How can one binder satisfy a surface that mixes oily phenylalanine and methionine side chains with acids, bases and the polar backbone of a strand? That is the problem posed by this site on an antibiotic biosynthesis monooxygenase from Flavobacteriia. The binder is a nanobody, with binding loops CDR1, CDR2 and CDR3.

Target sequence: MTKKATIVEMVLFKINDGISQEKAENQMSELNEFISKQDGFISRKTSVSEDGQFLDLVFWTDLESATIASEKAMENPKTLKAFEVIDERTMTFKHFSIFNEIQE

Starting nanobody: QVQLQESGGGLVQPGGSLRLSCAASGTDFPLVYMGWYRQAPGKERELVASILYSGRAEYAESVEGRFTISRDNVKNTLYLQMNSLKPEDTAMYYCRDEQSGSWGQGTQVTVSS

Modelled complex:
């Protein structure tokens, strides 16, 4: 069975005032267990810029899988707790169709 | 590009209720930060209510306790339940995707005294 990503799910955000970057990093990492068990999951990379912009990329086999996972995530307590650190007014949430990929 | 279409407006008596809907179509889902705005003739467009992806909502003081914003993330539809309507609520109501800045075409609400 070939697992190939066709969708990149991108979430950009900054964290709420009074939240440490370390706490935010830990909260985002706690979502790994839920996300890695979802149908269509390929990989996840979470990162932060020098000026505090968080970037969460999740690679999915297809848009339907990503959408179902997002729906289920809203029922997951760790996802709801993550909203305590995320400044949602700064949040961008988009899906991109992969049109080109190169691997080492 | 998201396209937004409001519906559910109409003529209602003071004290009545209406439920507005805003259907989103296009390619940029999910919608994470949405708002309802209104504009009466000769006035500036003003924010009425906003809702975040988590469901957290904020309201203008003039409508708090009377209006409820909500949404269905499966249908990508935004709602505004308007109760205890007053003549001063008469306006064109618009939904907005705050993430993209896109506006709907509006739906008229008229509360006749």
């Amino acid at each position: 069975m070939t697992k190939k990503a066709t969708i990149v799910e991108m979430v950009l955000f900054k964290i709420n005032d009074g939240i440490s970057q370390e706490k935010a990093e830990n909260q985002m990492s706690e979502l790994n267990e839920f996300i890695s068990k979802q149908d269509g999951f390929i990989s996840r990379k979470t990162s932060v810029s020098e000026d505090g912009q968080f970037l969460d990329l999740v690679f999915w086999t297809d848009l339907e899988s990503a959408t179902i996972a997002s729906e289920k995530a809203m029922e997951n307590p760790k996802t709801l707790k993550a909203f305590e650190v995320i400044d949602e007014r700064t949040m961008t949430f988009k899906h991109f169709s992969i049109f080109n990929e190169i691997q080492e | 590009q998201v396209q937004l279409q409001e519906s559910g407006g109409g003529l209602v008596q003071p004290g009545g209720s209406l439920r507005l809907s805003c259907a989103a179509s296009g390619t940029d889902f999910p919608l994470v930060y949405m708002g309802w705005y209104r504009q009466a003739p000769g006035k500036e467009r003003e924010l009425v209510a906003s809702i975040l992806y988590s469901g957290r909502a904020e309201y203008a003081e003039s409508v708090e306790g009377r209006f409820t914003i909500s949404r269905d993330n499966v249908k990508n539809t935004l709602y505004l339940q308007m109760n205890s309507l007053k003549p001063e609520d008469t306006a064109m109501y618009y939904c907005r995707d705050e993430q993209s800045g896109s506006w709907g075409q509006g739906t008229q609400v008229t509360v006749s005294s």

Every structure and verdict here comes from computation, not from measured binding. Each candidate is compared with the parent sequence, the best design up to that point. Edited residues belong to the nanobody, and numbering runs sequentially along each chain rather than following an antibody scheme.

## Candidate 1

Phe29 in CDR1 and Ala57 in CDR2 have no stable partners, while Arg56 in CDR2 lies near the target's like-charged Arg89. What do Phe29Ala, Arg56Lys and Ala57Thr do?

Prediction: The calculation favors them, and they enter the parent sequence. Ala29 rests against target Phe93, Lys56 grazes target Phe83 and Glu88, and Thr57 stays unengaged. Relieved repulsion may contribute, though no edit is tested alone.

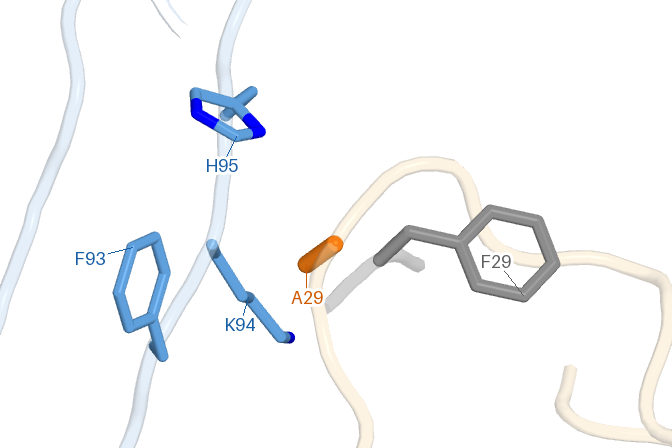
Phe29Ala near target Phe93, Lys94 and His95, with the old side chain gray, the new one orange and target residues blue. These views use one predicted model apiece and draw its polar contacts as dashes; the description keeps to bonds found in a majority of the models.

## Candidate 2

Ala29 and Pro30 both lie against target Phe93. How do Ala29Tyr and Pro30Gly fare?

Prediction: They are predicted to be harmless but no real help, so the parent stays. Tyr29 keeps the contact and Gly30 loses it. A new hydrogen bond from binder Tyr53 to the target's Met91 backbone may offset lost packing.

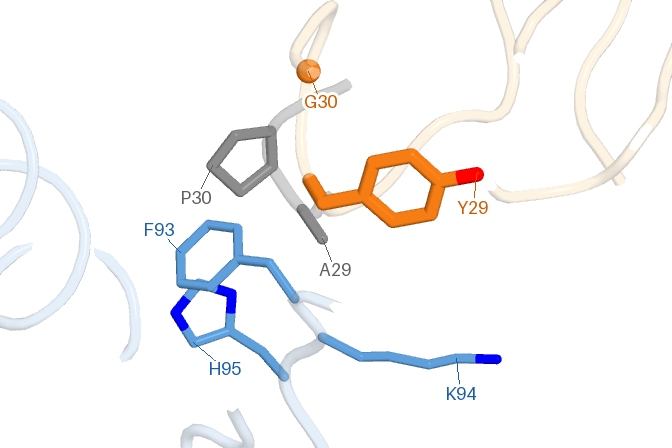
Ala29Tyr and Pro30Gly near target Phe93, Lys94 and His95.

## Candidate 3

Val32 in CDR1 touches target Met91 and Phe93, and Leu52 in CDR2 touches target Glu88 and Arg89. What follows from Val32Met and Leu52Pro?

Prediction: A large predicted loss results. Met32 keeps its partners, but Pro52 reaches only Glu88, and binder Asp28 and Ala29 lose their packing. Proline may distort CDR2.

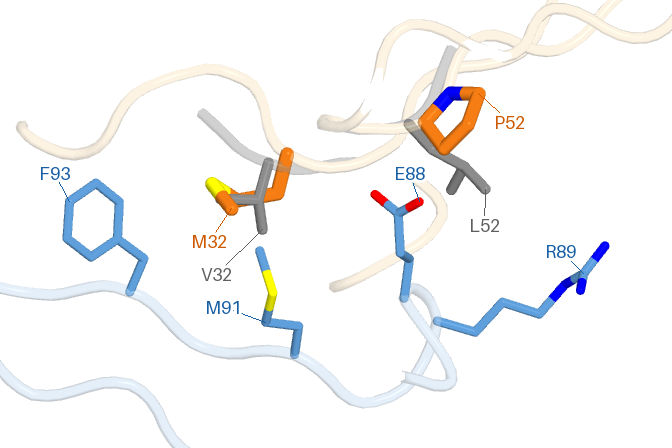
Val32Met and Leu52Pro beside target Glu88, Arg89, Met91 and Phe93.

## Candidate 4

In CDR1, Asp28 leans on target Leu63 and Pro30 on target Phe93. What about Asp28Ser with Pro30Arg?

Prediction: This candidate is expected to be a stronger binder and becomes the parent. Ser28 only brushes target Lys94. Arg30 packs against Phe93, pairs with it backbone to backbone and hydrogen-bonds to target Ser70. Arginine offers a backbone NH and a long polar side chain, both absent from proline, which plausibly helps. In this parent, Lys56 also forms a salt bridge with target Glu88.

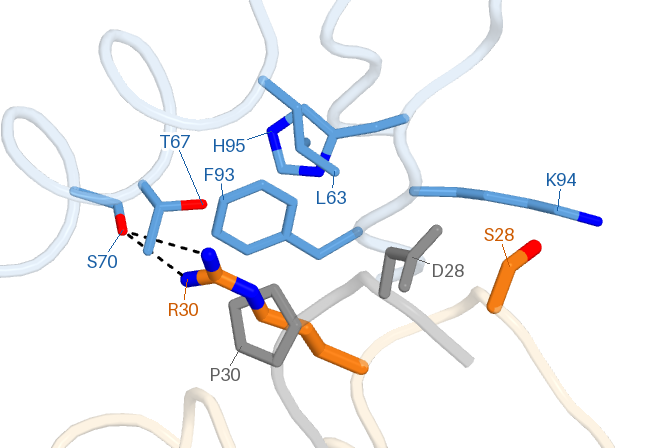
Pro30Arg and Asp28Ser near target Leu63, Ser70, Phe93 and Lys94.

## Candidate 5

Tyr53 in CDR2 nestles against target Phe83, Met91 and Phe93, while Gln99 in CDR3 hydrogen-bonds to the target backbone at Arg89 and Met91. What do Tyr53Phe and Gln99Arg bring?

Prediction: They are strongly disfavored by the calculation. Phe53 adds target Met74 to its partners, and Arg99 hydrogen-bonds along target Thr90 to Thr92. Binder Val32 and Ser54 lose some packing, but the contacts hardly explain so large a drop.

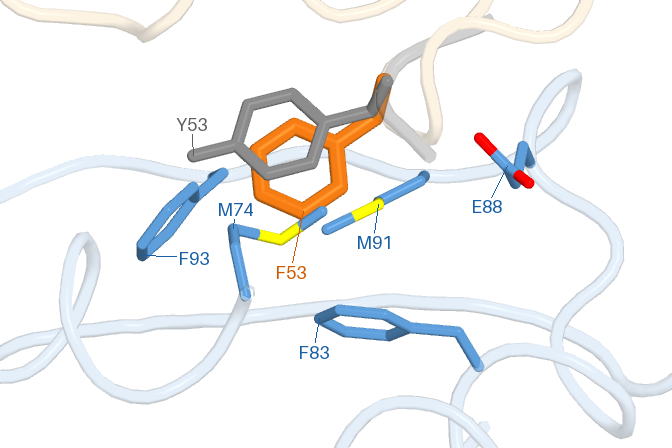
Tyr53Phe among target Met74, Phe83, Met91 and Phe93.

## Candidate 6

Arg30 bonds to target Ser70 and Phe93, and Tyr53 covers the hydrophobic patch around target Met91. What happens with Arg30Pro and Tyr53Met?

Prediction: The pair is predicted to be harmful. Pro30 still touches Phe93 but loses the hydrogen bonds, and Met53 trades Met91 for target Met74. Either loss could matter.

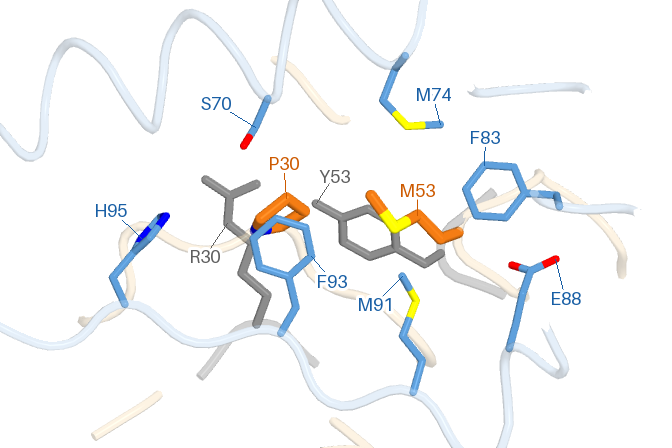
Tyr53Met and Arg30Pro near target Ser70, Met74, Met91 and Phe93.

## Candidate 7

Arg30 and Tyr53 share target Phe93, while Lys56 bonds to target Glu88 and the Phe83 backbone. How do Arg30Asn, Tyr53Gly and Lys56Asn fare?

Prediction: By the model, this nanobody is far less likely to bind, and it cannot be placed reliably. Removing a ring and two long cationic side chains probably leaves too little to hold it.

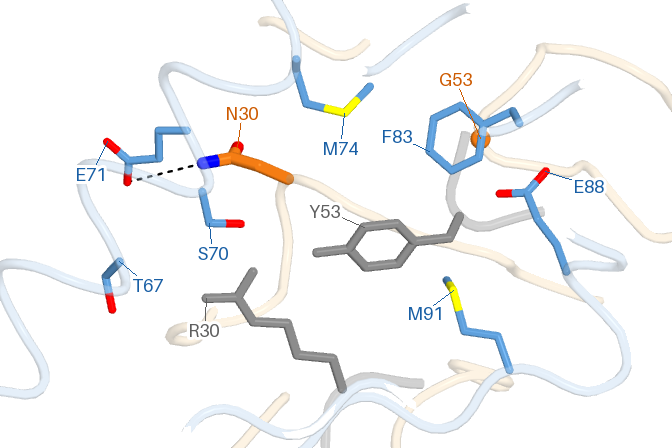
Tyr53Gly and Arg30Asn with target Ser70, Phe83, Glu88 and Met91.

## Candidate 8

Tyr53 sits on the hydrophobic patch, Lys56 pairs with target Glu88, and Ser100 in CDR3 has no regular partner. What comes of Tyr53Phe, Lys56Arg and Ser100Asp?

Prediction: A much weaker binder is expected. Phe53 keeps its packing and Asp100 stays unengaged, but Arg56 leaves Glu88 for the vicinity of target Arg89. That repulsion, and the loss of Arg30's backbone pairing, may outweigh a new salt bridge from binder Arg30 to target Glu71.

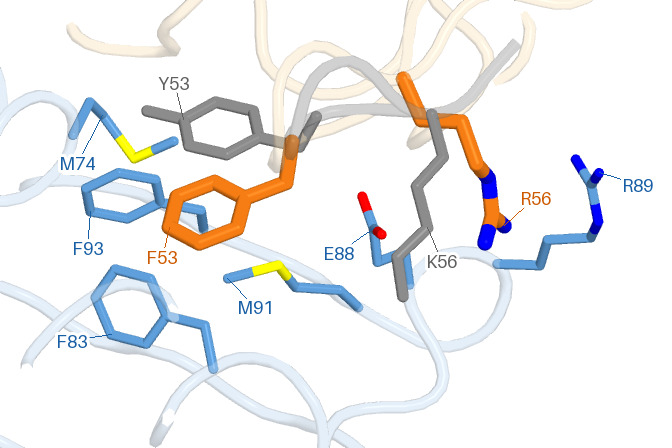
Tyr53Phe and Lys56Arg near target Phe83, Glu88, Arg89 and Met91.

## Candidate 9

Ala29 now rests on target Lys94, and Lys56 bonds to target Phe83 and Glu88. What is the effect of Ala29Asn and Lys56Arg?

Prediction: The calculation disfavors them. Asn29 still meets Lys94, whereas Arg56 holds no lasting contact. The lost lysine bonds are the likelier cause.

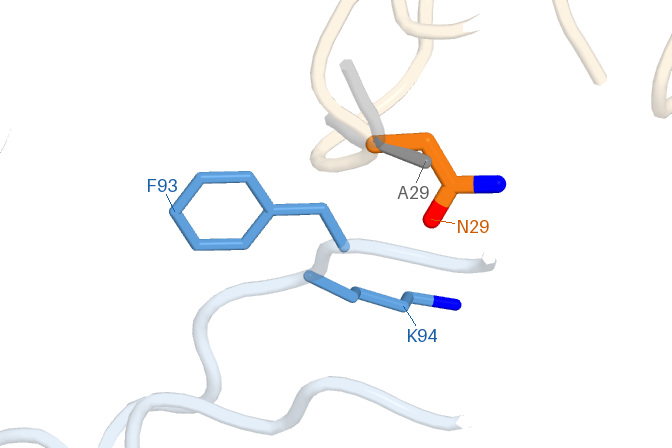
Ala29Asn beside target Phe93 and Lys94.

## Candidate 10

Ser28 skims target Lys94, Arg30 bonds to target Ser70 and Phe93, and Tyr53 touches target Phe83, Met91 and Phe93. What do Ser28Thr, Arg30Asn and Tyr53Arg do?

Prediction: The predicted loss is large. The nanobody shifts, Thr28 disengages and Asn30 bonds to target His95 instead. Arg53 reaches Ser70 and target Met74 but abandons the ring's packing partners, suggesting that charge suits this patch poorly.

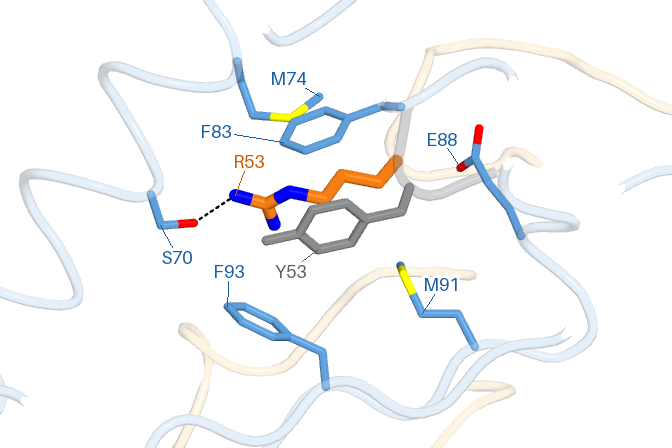
Tyr53Arg near target Ser70, Met74, Phe83 and Phe93.

## Candidate 11

Leu52, Tyr53 and Lys56 all contact target Glu88. How does the model treat Leu52Phe, Tyr53His and Lys56Asp?

Prediction: It finds binding far less likely and settles on no dependable arrangement. Aspartate would face Glu88 with like charge, and histidine is smaller and more polar than tyrosine, but the cause remains conjecture.

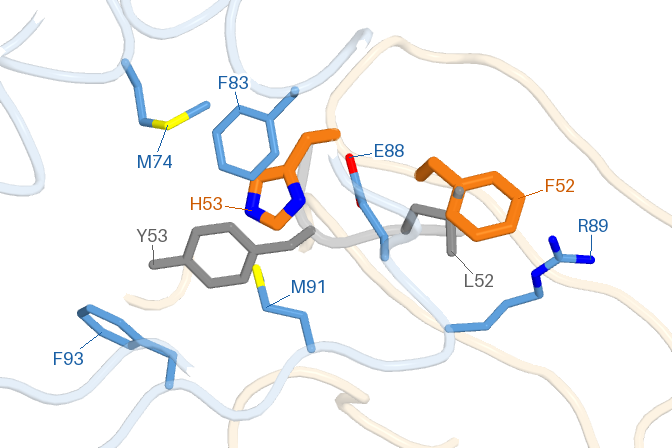
Tyr53His and Leu52Phe with target Phe83, Glu88, Arg89 and Met91.

## Candidate 12

Val32 touches target Glu88 and Met91, Tyr33 lies along target Arg89, and Lys56 pairs with Glu88. What about Val32Arg, Tyr33Gln and Lys56Val?

Prediction: Together they are predicted to be very harmful. Arg32 and Val56 find no stable partners, and Gln33 makes only glancing contact. The nanobody moves and its Arg30 loses its hydrogen bonds, so the damage seems to spread beyond the edits.

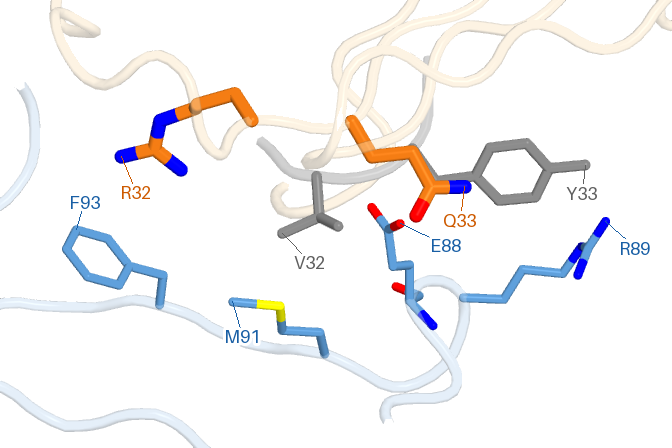
Val32Arg and Tyr33Gln near target Glu88, Arg89 and Met91.

## Candidate 13

Ser28 brushes target Lys94, Val32 meets target Met91 and Glu88, and Leu52 also meets Glu88. What results from Ser28Thr, Val32Ile and Leu52Tyr?

Prediction: A weaker binder is expected. Tyr52 gains a hydrogen bond to target Arg89, but Thr28 and Ile32 disengage and binder Arg30 loses its hydrogen bonds. Added bulk may be what displaces the nanobody.

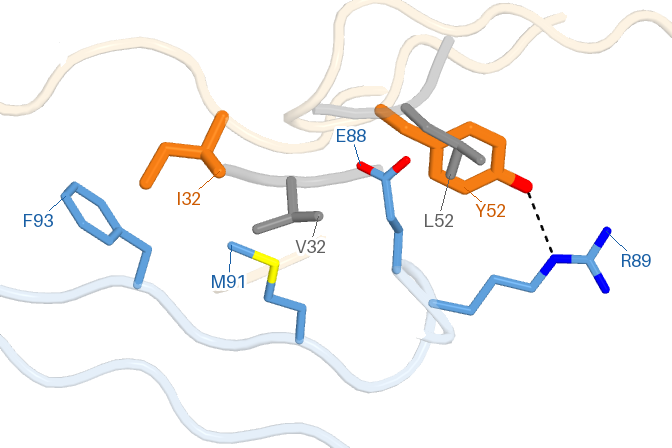
Leu52Tyr and Val32Ile beside target Glu88, Arg89 and Met91.

## Candidate 14

Arg30 bonds to target Ser70 and Phe93, while Ser54 in CDR2 and Lys56 both engage target Phe83 and Glu88. How do Arg30Tyr, Ser54Ile and Lys56Arg fare?

Prediction: The calculation strongly disfavors them. Tyr30 keeps the backbone pairing but loses Ser70. Arg56 keeps the salt bridge but loses the Phe83 backbone. Ile54 packs more widely yet forms no hydrogen bond to Glu88, so extra packing apparently cannot replace these polar links.

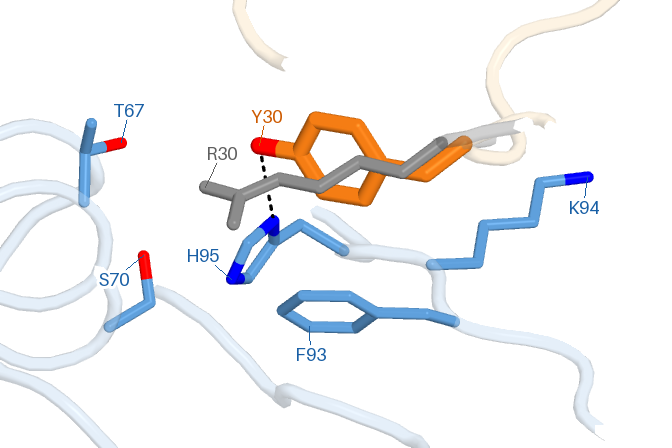
Arg30Tyr near target Ser70, Phe93 and His95.

## Candidate 15

Ser28 grazes target Lys94, Tyr33 rests on target Arg89, and Ser54 bonds to target Glu88 through both side chain and backbone. What do Ser28Asp, Tyr33Phe and Ser54His change?

Prediction: They bring a large predicted loss. Asp28 and Phe33 keep much the same contacts, while His54 retains a hydrogen bond to Glu88 but loses the backbone one. Crowding at position 54 is a possible reason.

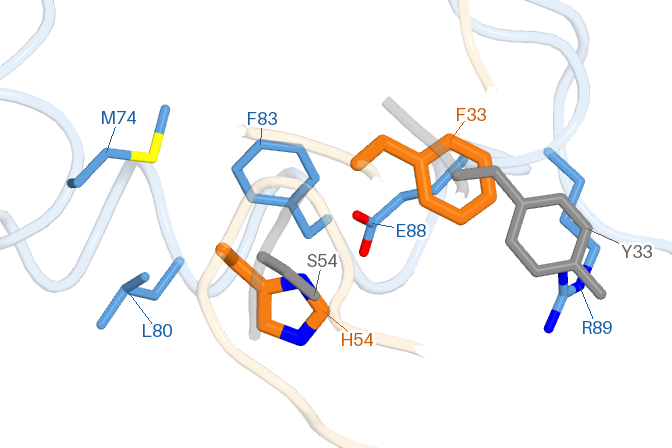
Ser54His and Tyr33Phe near target Phe83, Glu88 and Arg89.

## Candidate 16

Arg30 hydrogen-bonds to target Ser70 and Phe93, and the Ser54 hydroxyl to target Glu88. What follows from Arg30Lys and Ser54Gly?

Prediction: Binding becomes much less likely, by the model. Lys30 merely packs against Phe93, and Gly54 keeps only its backbone bond. Positive charge alone seems insufficient at position 30, though the missing hydroxyl may share the blame.

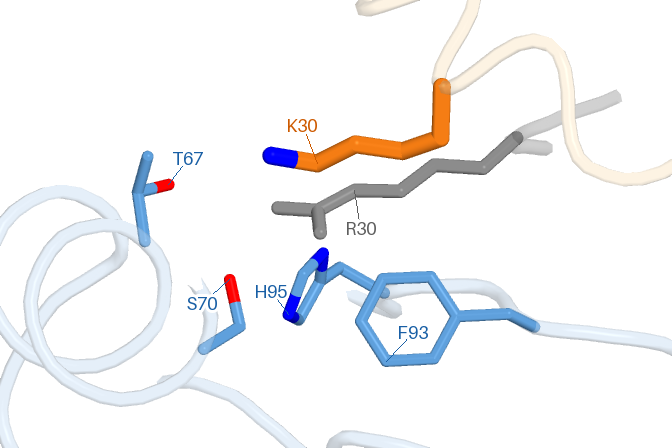
Arg30Lys near target Ser70, Phe93 and His95.

## Candidate 17

Tyr33 lies against target Arg89, and Tyr53 against the hydrophobic patch. What happens with Tyr33Arg and Tyr53Phe?

Prediction: A far weaker binder is expected. Phe53 keeps its packing, and Arg33 bonds to the target backbone at Glu88 and Met91, but the nanobody shifts and its Arg30 loses the backbone pairing. Every candidate with Phe53 fares badly, hinting that the tyrosine hydroxyl matters, although other edits always accompany it.

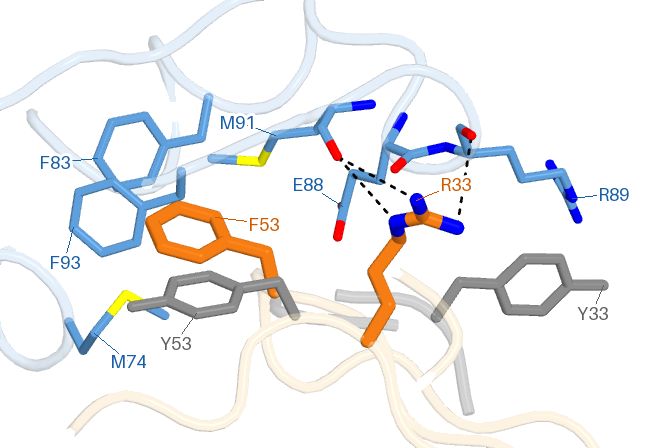
Tyr53Phe and Tyr33Arg near target Phe83, Glu88, Arg89 and Met91.

## Candidate 18

Ser28 skims target Lys94, Ala29 rests on it, and Val32 touches target Glu88 and Met91. What do Ser28Asp, Ala29Asn and Val32Pro do?

Prediction: They are predicted to be helpful and are kept. Asp28 forms a salt bridge with Lys94, Asn29 hydrogen-bonds to it, and Pro32 stays on Met91. Neither Lys94 bond appears when these edits occur separately in candidates 9 and 15, so the combination may matter, perhaps with proline shaping the loop.

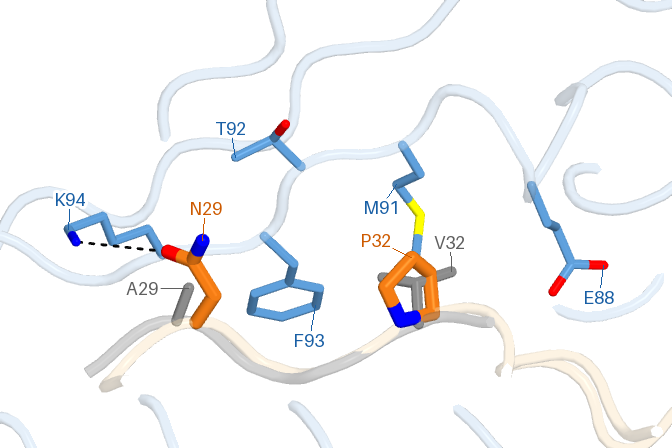
Ala29Asn and Val32Pro near target Met91, Phe93 and Lys94.

## What the target wants

Candidate 18 is the best design overall, with a confidently modelled interface and a large predicted gain over the start.

Final nanobody: QVQLQESGGGLVQPGGSLRLSCAASGTDNRLPYMGWYRQAPGKERELVASILYSGKTEYAESVEGRFTISRDNVKNTLYLQMNSLKPEDTAMYYCRDEQSGSWGQGTQVTVSS

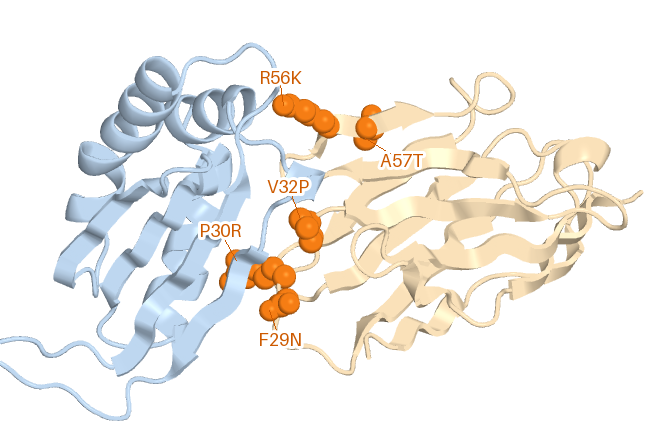
The final complex, with the target pale blue, the binder pale orange and side chains that differ from the start as orange spheres.

Because edits always come in groups, preferences at single positions are inferences. In CDR1, the predictions favor Asp28 and Asn29 as polar partners for target Lys94, and Arg30 to reach target Ser70 while pairing with the Phe93 backbone. They also favor a compact Pro32 on target Met91 and Tyr33 along target Arg89.

In CDR2, they favor Tyr53 on the target's hydrophobic patch of Met74, Phe83, Met91 and Phe93. Around target Glu88, they prefer the moderate bulk of Leu52, the small hydroxyl side chain of Ser54 and the positive charge of Lys56. In CDR3, Gln99 supplies neutral hydrogen bonds to the target backbone.

The predictions argue against replacing Arg30, Tyr53, Ser54 or Lys56, even with close relatives, and against placing positive charge beside target Arg89 or bulkier residues at binder positions 32 and 52. New contacts are generally disfavored when they come at the cost of the hydrogen bonds to target Glu88 and Phe93.